Designing a minibinder against CheD

A cysteine sits at the end of a glycine-rich loop in our target, the probable chemoreceptor glutamine deamidase CheD from candidate phyla bacteria. A 70-residue minibinder lies across this site, presenting its first and third helices. All structures and binding effects here are computed estimates, still to be confirmed by experiment.

The target sequence: MRIGIGEIGALRNEGEILSSGIGSCVLVVLYDSNTKVGGAAHILLPDERYSKSDRNENRFPKPAIINLLKEMERLGAEKTKIFARLIGGSSMFETDNHEPIGNKNVSSCRQVLTELGVPITGEDTGGTWGRSVNFNIETGKIKVTTYRIGIKEL

The starting binder: SMDEYEMWYIKAQEAAEAASDGDLEKFRKKLNSFSKGMTKEEKIKFVKKFIEGFNPSEEIKALLYEILNQ

Folding the sequences together gives this model.
């Protein structure tokens, strides 16, 4: 299953969730290891104030994470067992003294996850490089690939 | 301004997704869409940063270099 910008998706027991070309976006990965239900949301913007188009709410952390949790629970995940990992939020095009949008994306995702009671157990965020993700549902492992640094497992 | 700057990043992120998927036609469309409003200097900076950040294929690099000749 490939997850693009502003998309969410979840799987049970087996399969892979793929997301590539992650720059300032954040991939929110949720997993319940007891039920082997896992999912991801590809976040583009920190909240709706950053977009003049509201065509797809799943581009923002709060609605995307809520909808992803609902889909995971529909597949049998237990809310109290779900944990999160965050990947992305790079500052590849840094200019001036403005806070990079990648940092705002990560901060917003952390805030929403805290509000929803979902613990964050790992992150691979920041830097100035692009990332690609392979999330294996059976094992719960995340392979993060960057061409400059290589492969990292979360 | 910040809004213009953030919109530029959004378009760059969409192009990065297409490039990483190897979808040359989608990448060309996204690249042409957001590069229309860029100065020559902005195009040079974008192309350099994109290559440094993603290390794309030679085919994607060729499309990136095309916008410098517009």
């Amino acid at each position: 299953m490939r997850i693009g910008i502003g998309e969410i998706g979840a799987l049970r027991n087996e399969g892979e969730i793929l997301s590539s070309g992650i720059g300032s976006c954040v991939l929110v990965v949720l997993y319940d290891s007891n039920t082997k239900v896992g999912g991801a949301a590809h976040i583009l913007l920190p909240d709706e104030r950053y977009s003049k188009s509201d065509r797809n709410e799943n581009r923002f952390p709060k609605p995307a994470i809520i909808n992803l949790l609902k889909e995971m629970e529909r597949l049998g995940a237990e809310k109290t067992k779900i944990f999160a990992r965050l990947i992305g939020g790079s500052s590849m095009f840094e200019t001036d003294n403005h806070e990079p949008i990648g940092n705002k994306n990560v901060s917003s995702c952390r805030q929403v996850l805290t509000e929803l009671g979902v613990p964050i157990t790992g992150e691979d965020t920041g830097g100035t490089w692009g990332r690609s993700v392979n999330f294996n549902i059976e094992t719960g492992k995340i392979k993060v690939t960057t061409y400059r640094i290589g492969i990292k497992e979360l | 301004s910040m809004d213009e700057y953030e919109m530029w990043y959004i378009k760059a992120q969409e192009a990065a997704e297409a490039a990483s998927d190897g979808d040359l036609e989608k990448f060309r469309k996204k690249l042409n869409s957001f590069s229309k409003g860029m100065t020559k200097e902005e195009k040079i900076k974008f192309v350099k940063k994109f290559i440094e950040g993603f290390n794309p294929s030679e085919e994607i690099k060729a499309l990136l270099y095309e916008i410098l000749n517009q």

Each variant is made from the best design so far, the template, and compared with it.

Would alanine in place of Gly53, whose backbone in helix 3 hydrogen-bonds to that of target Gly130, give us a better binder? No, the prediction is an equivalent one, so glycine stays. Alanine keeps the bond and meets target Met92, while binder Tyr9 loses its bond to target Glu94.

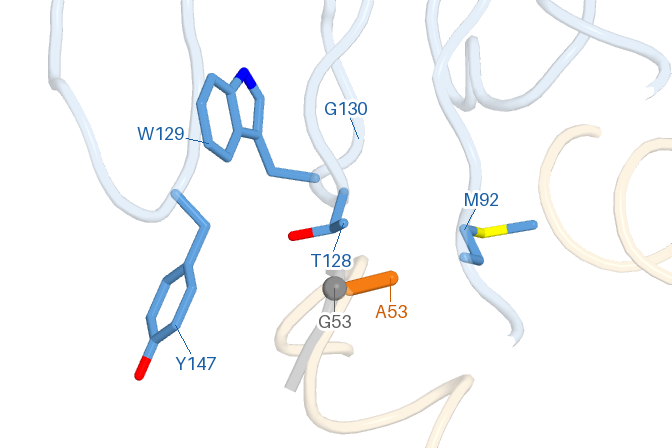
Alanine in place of Gly53 near target Met92 and Gly130, with the old residue gray, the new orange and the target blue. Each close-up shows one of several predicted models, with close polar atoms joined by dashes; the description keeps to bonds found in a majority of the models.

How does a variant bind with alanine in place of Glu52, which grazes target Tyr147 and Arg148 from helix 3? It is predicted to bind much as the template does, and is set aside. Alanine makes no steady contact, and the glutamate probably contributes little.

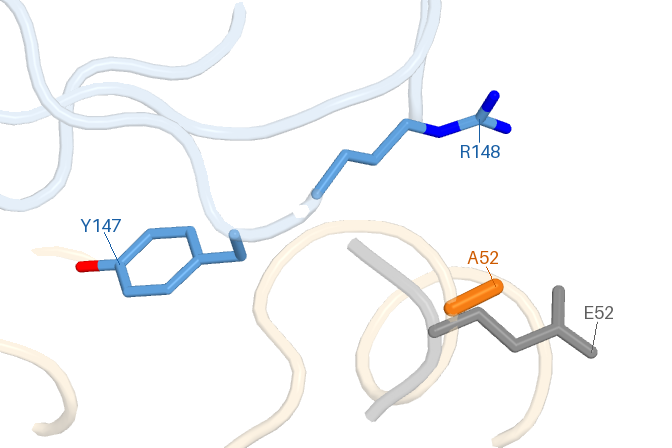
Alanine in place of Glu52, near target Tyr147 and Arg148.

How is binding affected by glycines in place of Lys49, in helix 3 against target Phe93, and Asn55, in a loop against target Tyr147? Positively, in the prediction, and this becomes the template. Both glycines only brush the target, and binder Gln13 gains a bond to the backbone of target Cys25. Trimming may let the binder settle closer, but neither mutation can be credited alone.

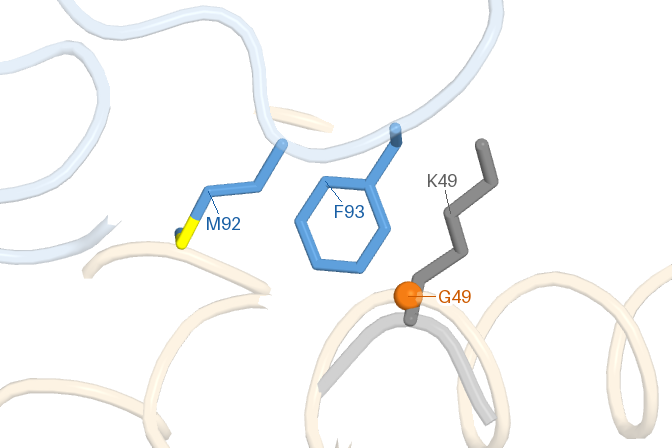
Glycine in place of Lys49, near target Met92 and Phe93.

Gln13, in helix 1, hydrogen-bonds to the backbone of target Gly21, Gly23, Ser24 and Cys25. Would arginine in its place make a better binder? No, a far worse one is predicted, and glutamine stays. No reliable bound arrangement emerges, perhaps because arginine is too large for this loop.

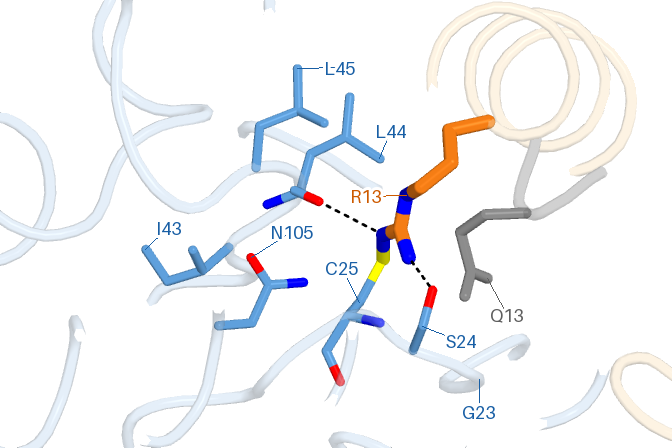
Arginine in place of Gln13, near target Gly23, Ser24 and Cys25.

Phe54, in helix 3, rests on target Gly21, Ile22, Gly23, Met92 and Gly130. How does valine in its place compare? Predicted binding is weaker, so the template stands. Valine reaches only Met92, which suggests that it is too short to cover this surface.

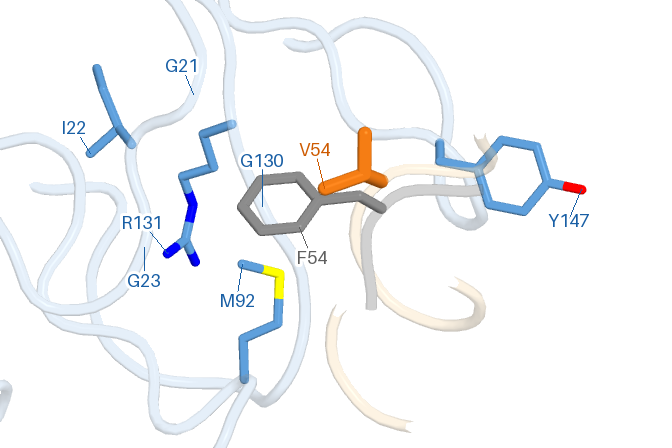
Valine in place of Phe54, near target Gly21, Met92 and Gly130.

In helix 1, Ile10 touches target Leu44 and Leu45, and Ala12 touches target Phe93. What do valines in place of both do to binding? Very little, as computed, and neither is kept. Val10 holds Leu44 but loses Leu45, while Val12 still meets Phe93. These modest hydrophobic swaps may be tolerated, or may offset each other.

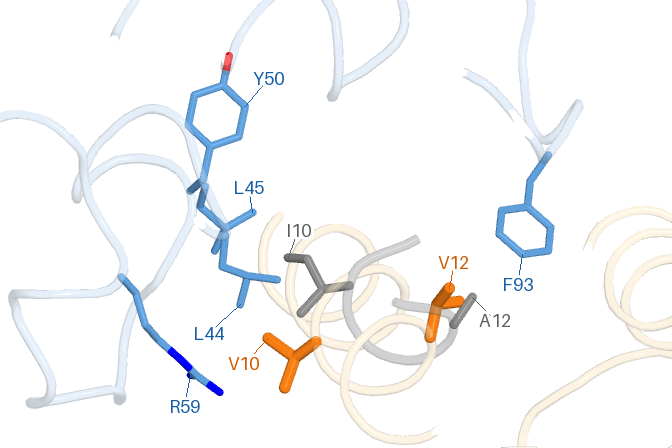
Valines in place of Ile10 and Ala12, near target Leu44, Leu45 and Phe93.

Would alanine in place of Phe54, the ring spanning the target's glycine-rich loop, Met92 and Gly130, improve the binder? No, it is predicted to be far worse, and the ring stays. The variant finds no convincing placement. A methyl group presumably fills even less of the space than valine does.

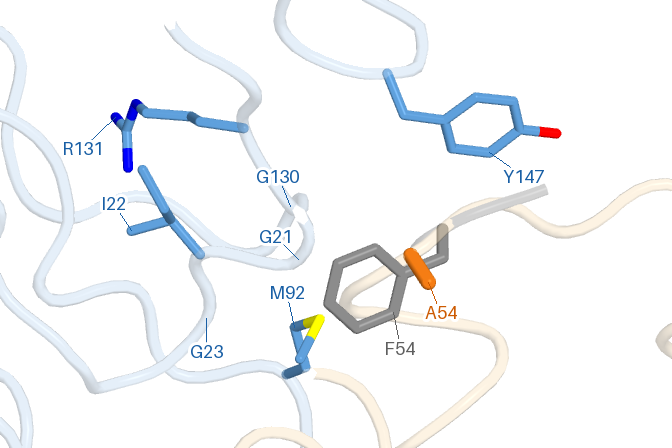
Alanine in place of Phe54, overlaid on the template's pose near target Gly21, Met92 and Gly130.

How does the design bind with phenylalanine in place of Gly49, which just skims target Met92 and Phe93? Far more weakly, by prediction, so we keep glycine. There is no dependable complex to inspect, but a rigid ring here would plausibly crowd those target side chains.

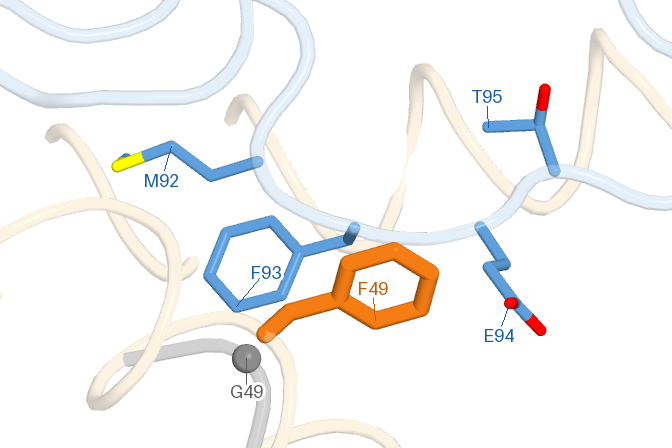
Phenylalanine in place of Gly49, overlaid on the template's pose near target Met92 and Phe93.

Tyr9, in helix 1, lies against target Phe93, Thr95 and Ile101 and bonds to the Phe93 backbone. How does aspartate in its place affect binding? The predicted gain is large, and we have a new template. Asp9 still touches Phe93, and hydrogen-bonds to target Ser91 and the Met92 backbone, while its own backbone bonds to target Ser24. A short carboxylate seems well matched to these hydroxyl and amide donors.

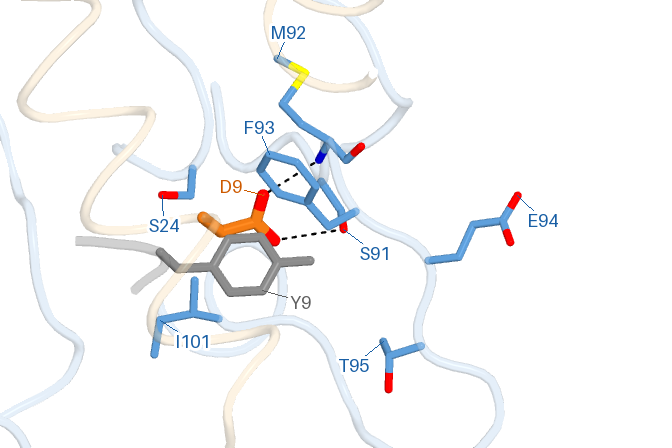
Aspartate in place of Tyr9, near target Ser24, Ser91, Met92 and Phe93.

Would threonine in place of Asp9, the partner of target Ser24, Ser91 and Met92, be an improvement? No, the computed binder is far worse, and aspartate remains. Threonine only grazes Ser24. Being small and polar is apparently not enough without the carboxylate's reach or charge.

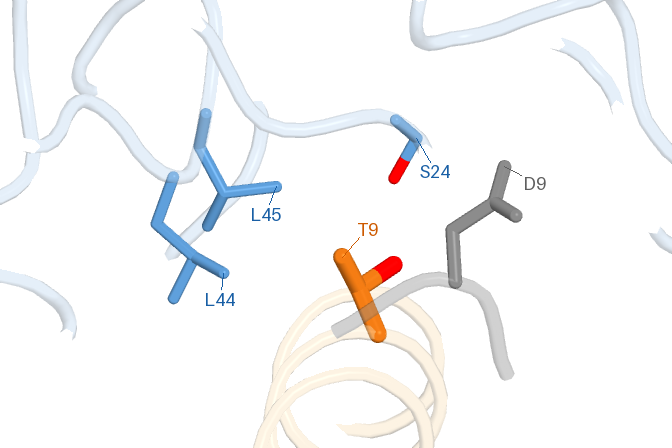
Threonine in place of Asp9, with the template overlaid on the variant's pose near target Ser24, Leu44 and Leu45.

How does serine compare in place of Asp3, a loop residue hydrogen-bonded to target His98? Expected binding is about the same, and the template is unchanged. Serine touches His98 without the bond, suggesting that the bond is worth little.

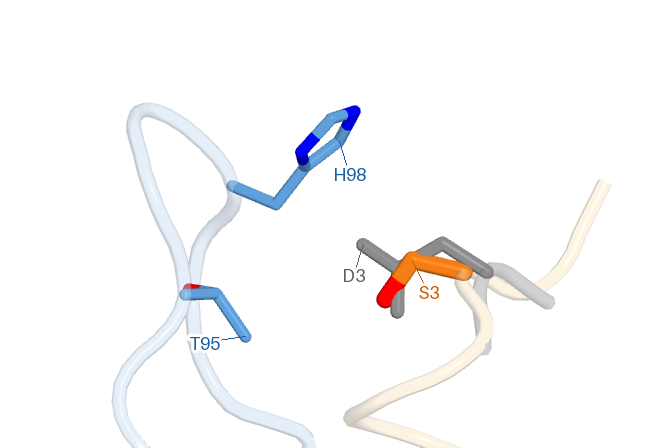
Serine in place of Asp3, near target Thr95 and His98.

Glu17, in helix 1, touches target Ile5 and bonds to its backbone, while Phe50, in helix 3, scarcely reaches target Phe93. What happens with arginine in place of Glu17 and tyrosine in place of Phe50? Predicted binding suffers, and the pair is dropped. Tyr50 remains peripheral. Arg17 forms a salt bridge with target Glu7, but gives up Ile5 and approaches the positive charge of target Arg2. That may be a poor trade, though this variant cannot separate the mutations.

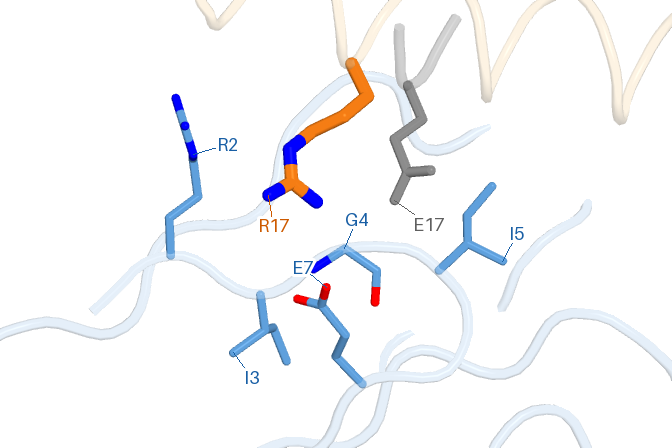
Arginine in place of Glu17, near target Arg2, Ile5 and Glu7.

Would leucine in place of Glu17, at that same Ile5 contact, serve better? No, a worse binder is predicted, so glutamate stays. Leucine lies against target Gly4 and Ile5, but its side chain cannot hydrogen-bond, and packing apparently does not compensate.

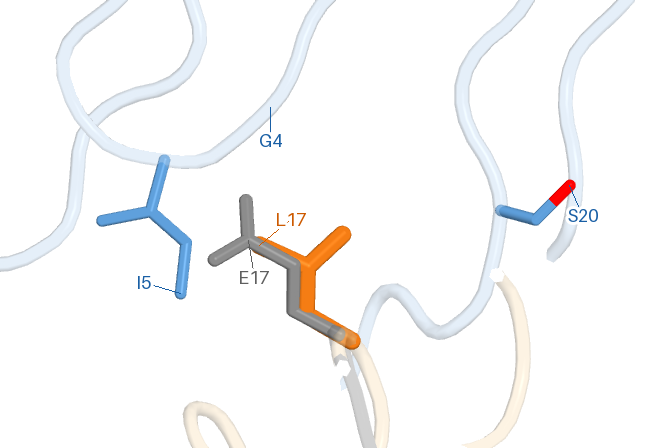
Leucine in place of Glu17, near target Gly4 and Ile5.

How does the design bind with only tyrosine in place of Phe50, at the fringe of target Phe93? More tightly, as modelled, and it becomes the template. Tyr50 still hardly meets Phe93, so its own contacts do not explain the gain, although binder Ser20 adds a bond to the backbone of target Ser20. This points to Arg17 as the liability in the earlier pair.

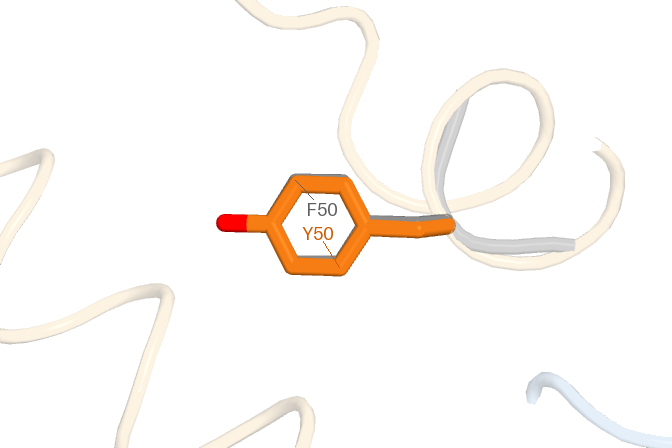
Tyrosine in place of Phe50, with no target residue close enough to draw.

How is binding affected by serine in place of Gln13, which bonds along the target's glycine-rich loop and touches Leu44? Hardly at all, in the prediction, and we retain glutamine. Serine bonds to both the backbone and side chain of target Ser24. Recalling arginine, we can infer that this position accepts a smaller polar residue more readily than a larger, charged one.

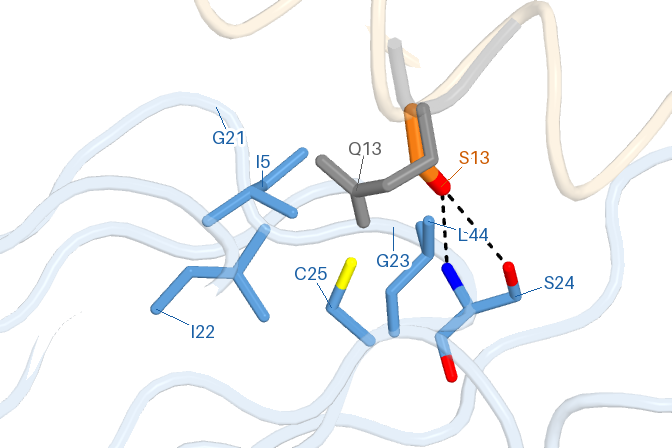
Serine in place of Gln13, near target Gly23, Ser24 and Cys25.

Would leucine in place of Ala16, which sits in helix 1 against target Gly21, give a better binder? No, the predicted loss is large, and alanine stays. Leucine contacts target Met92 instead, and binder Tyr5 loses target Phe93 and Thr95. The added bulk probably shifts the helix.

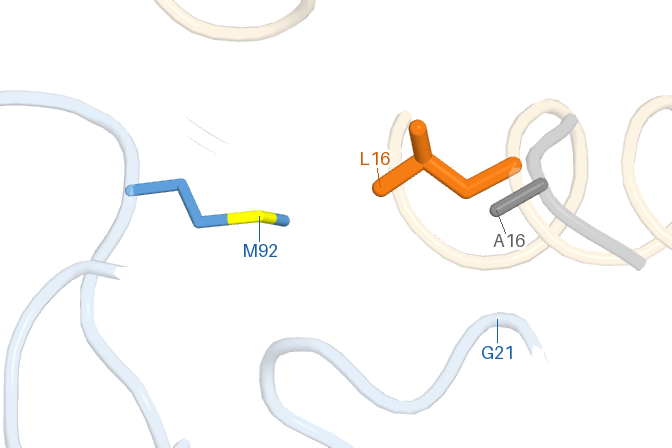
Leucine in place of Ala16, near target Gly21 and Met92.

Glu6, in helix 1, touches target Ile101 and forms a salt bridge with target Lys104. How does aspartate in its place compare? Predicted binding roughly matches the template, which we keep. Asp6 hydrogen-bonds to target His98 and the Ile101 backbone, perhaps making up for the lost bridge.

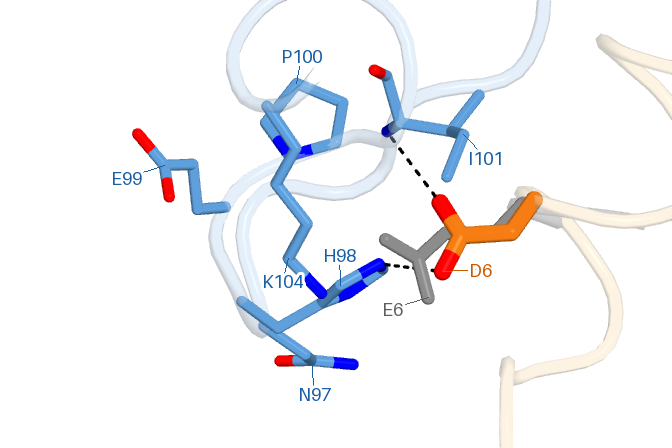
Aspartate in place of Glu6, near target His98, Ile101 and Lys104.

The best design overall carries Asp9, Gly49, Tyr50 and Gly55, and is predicted to bind far better than the starting one.

Its sequence: SMDEYEMWDIKAQEAAEAASDGDLEKFRKKLNSFSKGMTKEEKIKFVKGYIEGFGPSEEIKALLYEILNQ

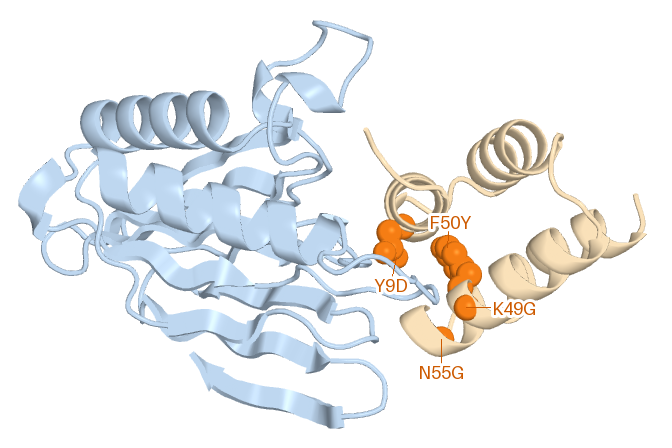
The final complex, with the target pale blue, the binder pale orange and the side chains changed from the start as orange spheres.

What, then, does this target want? The predictions favor hydrogen bonds from helix 1 to its loops: aspartate at binder position 9 for target Ser91 and Met92, glutamine or serine at 13 for the glycine-rich loop, and glutamate at 17 for the Ile5 backbone. In helix 3 they favor phenylalanine at 54, covering target Met92 and the nearby glycines, and tyrosine at 50, for reasons that remain unclear.

They also favor small residues where the binder passes close, with alanine at 16 and glycine at 49, although the latter's gain is seen only together with glycine at 55. The mutations tried at 3, 6, 10, 12, 52 and 53 make little computed difference. The predicted losses tell us to avoid bulk at 16 and 49, arginine at 13, threonine at 9, leucine or arginine at 17, and a small side chain at 54.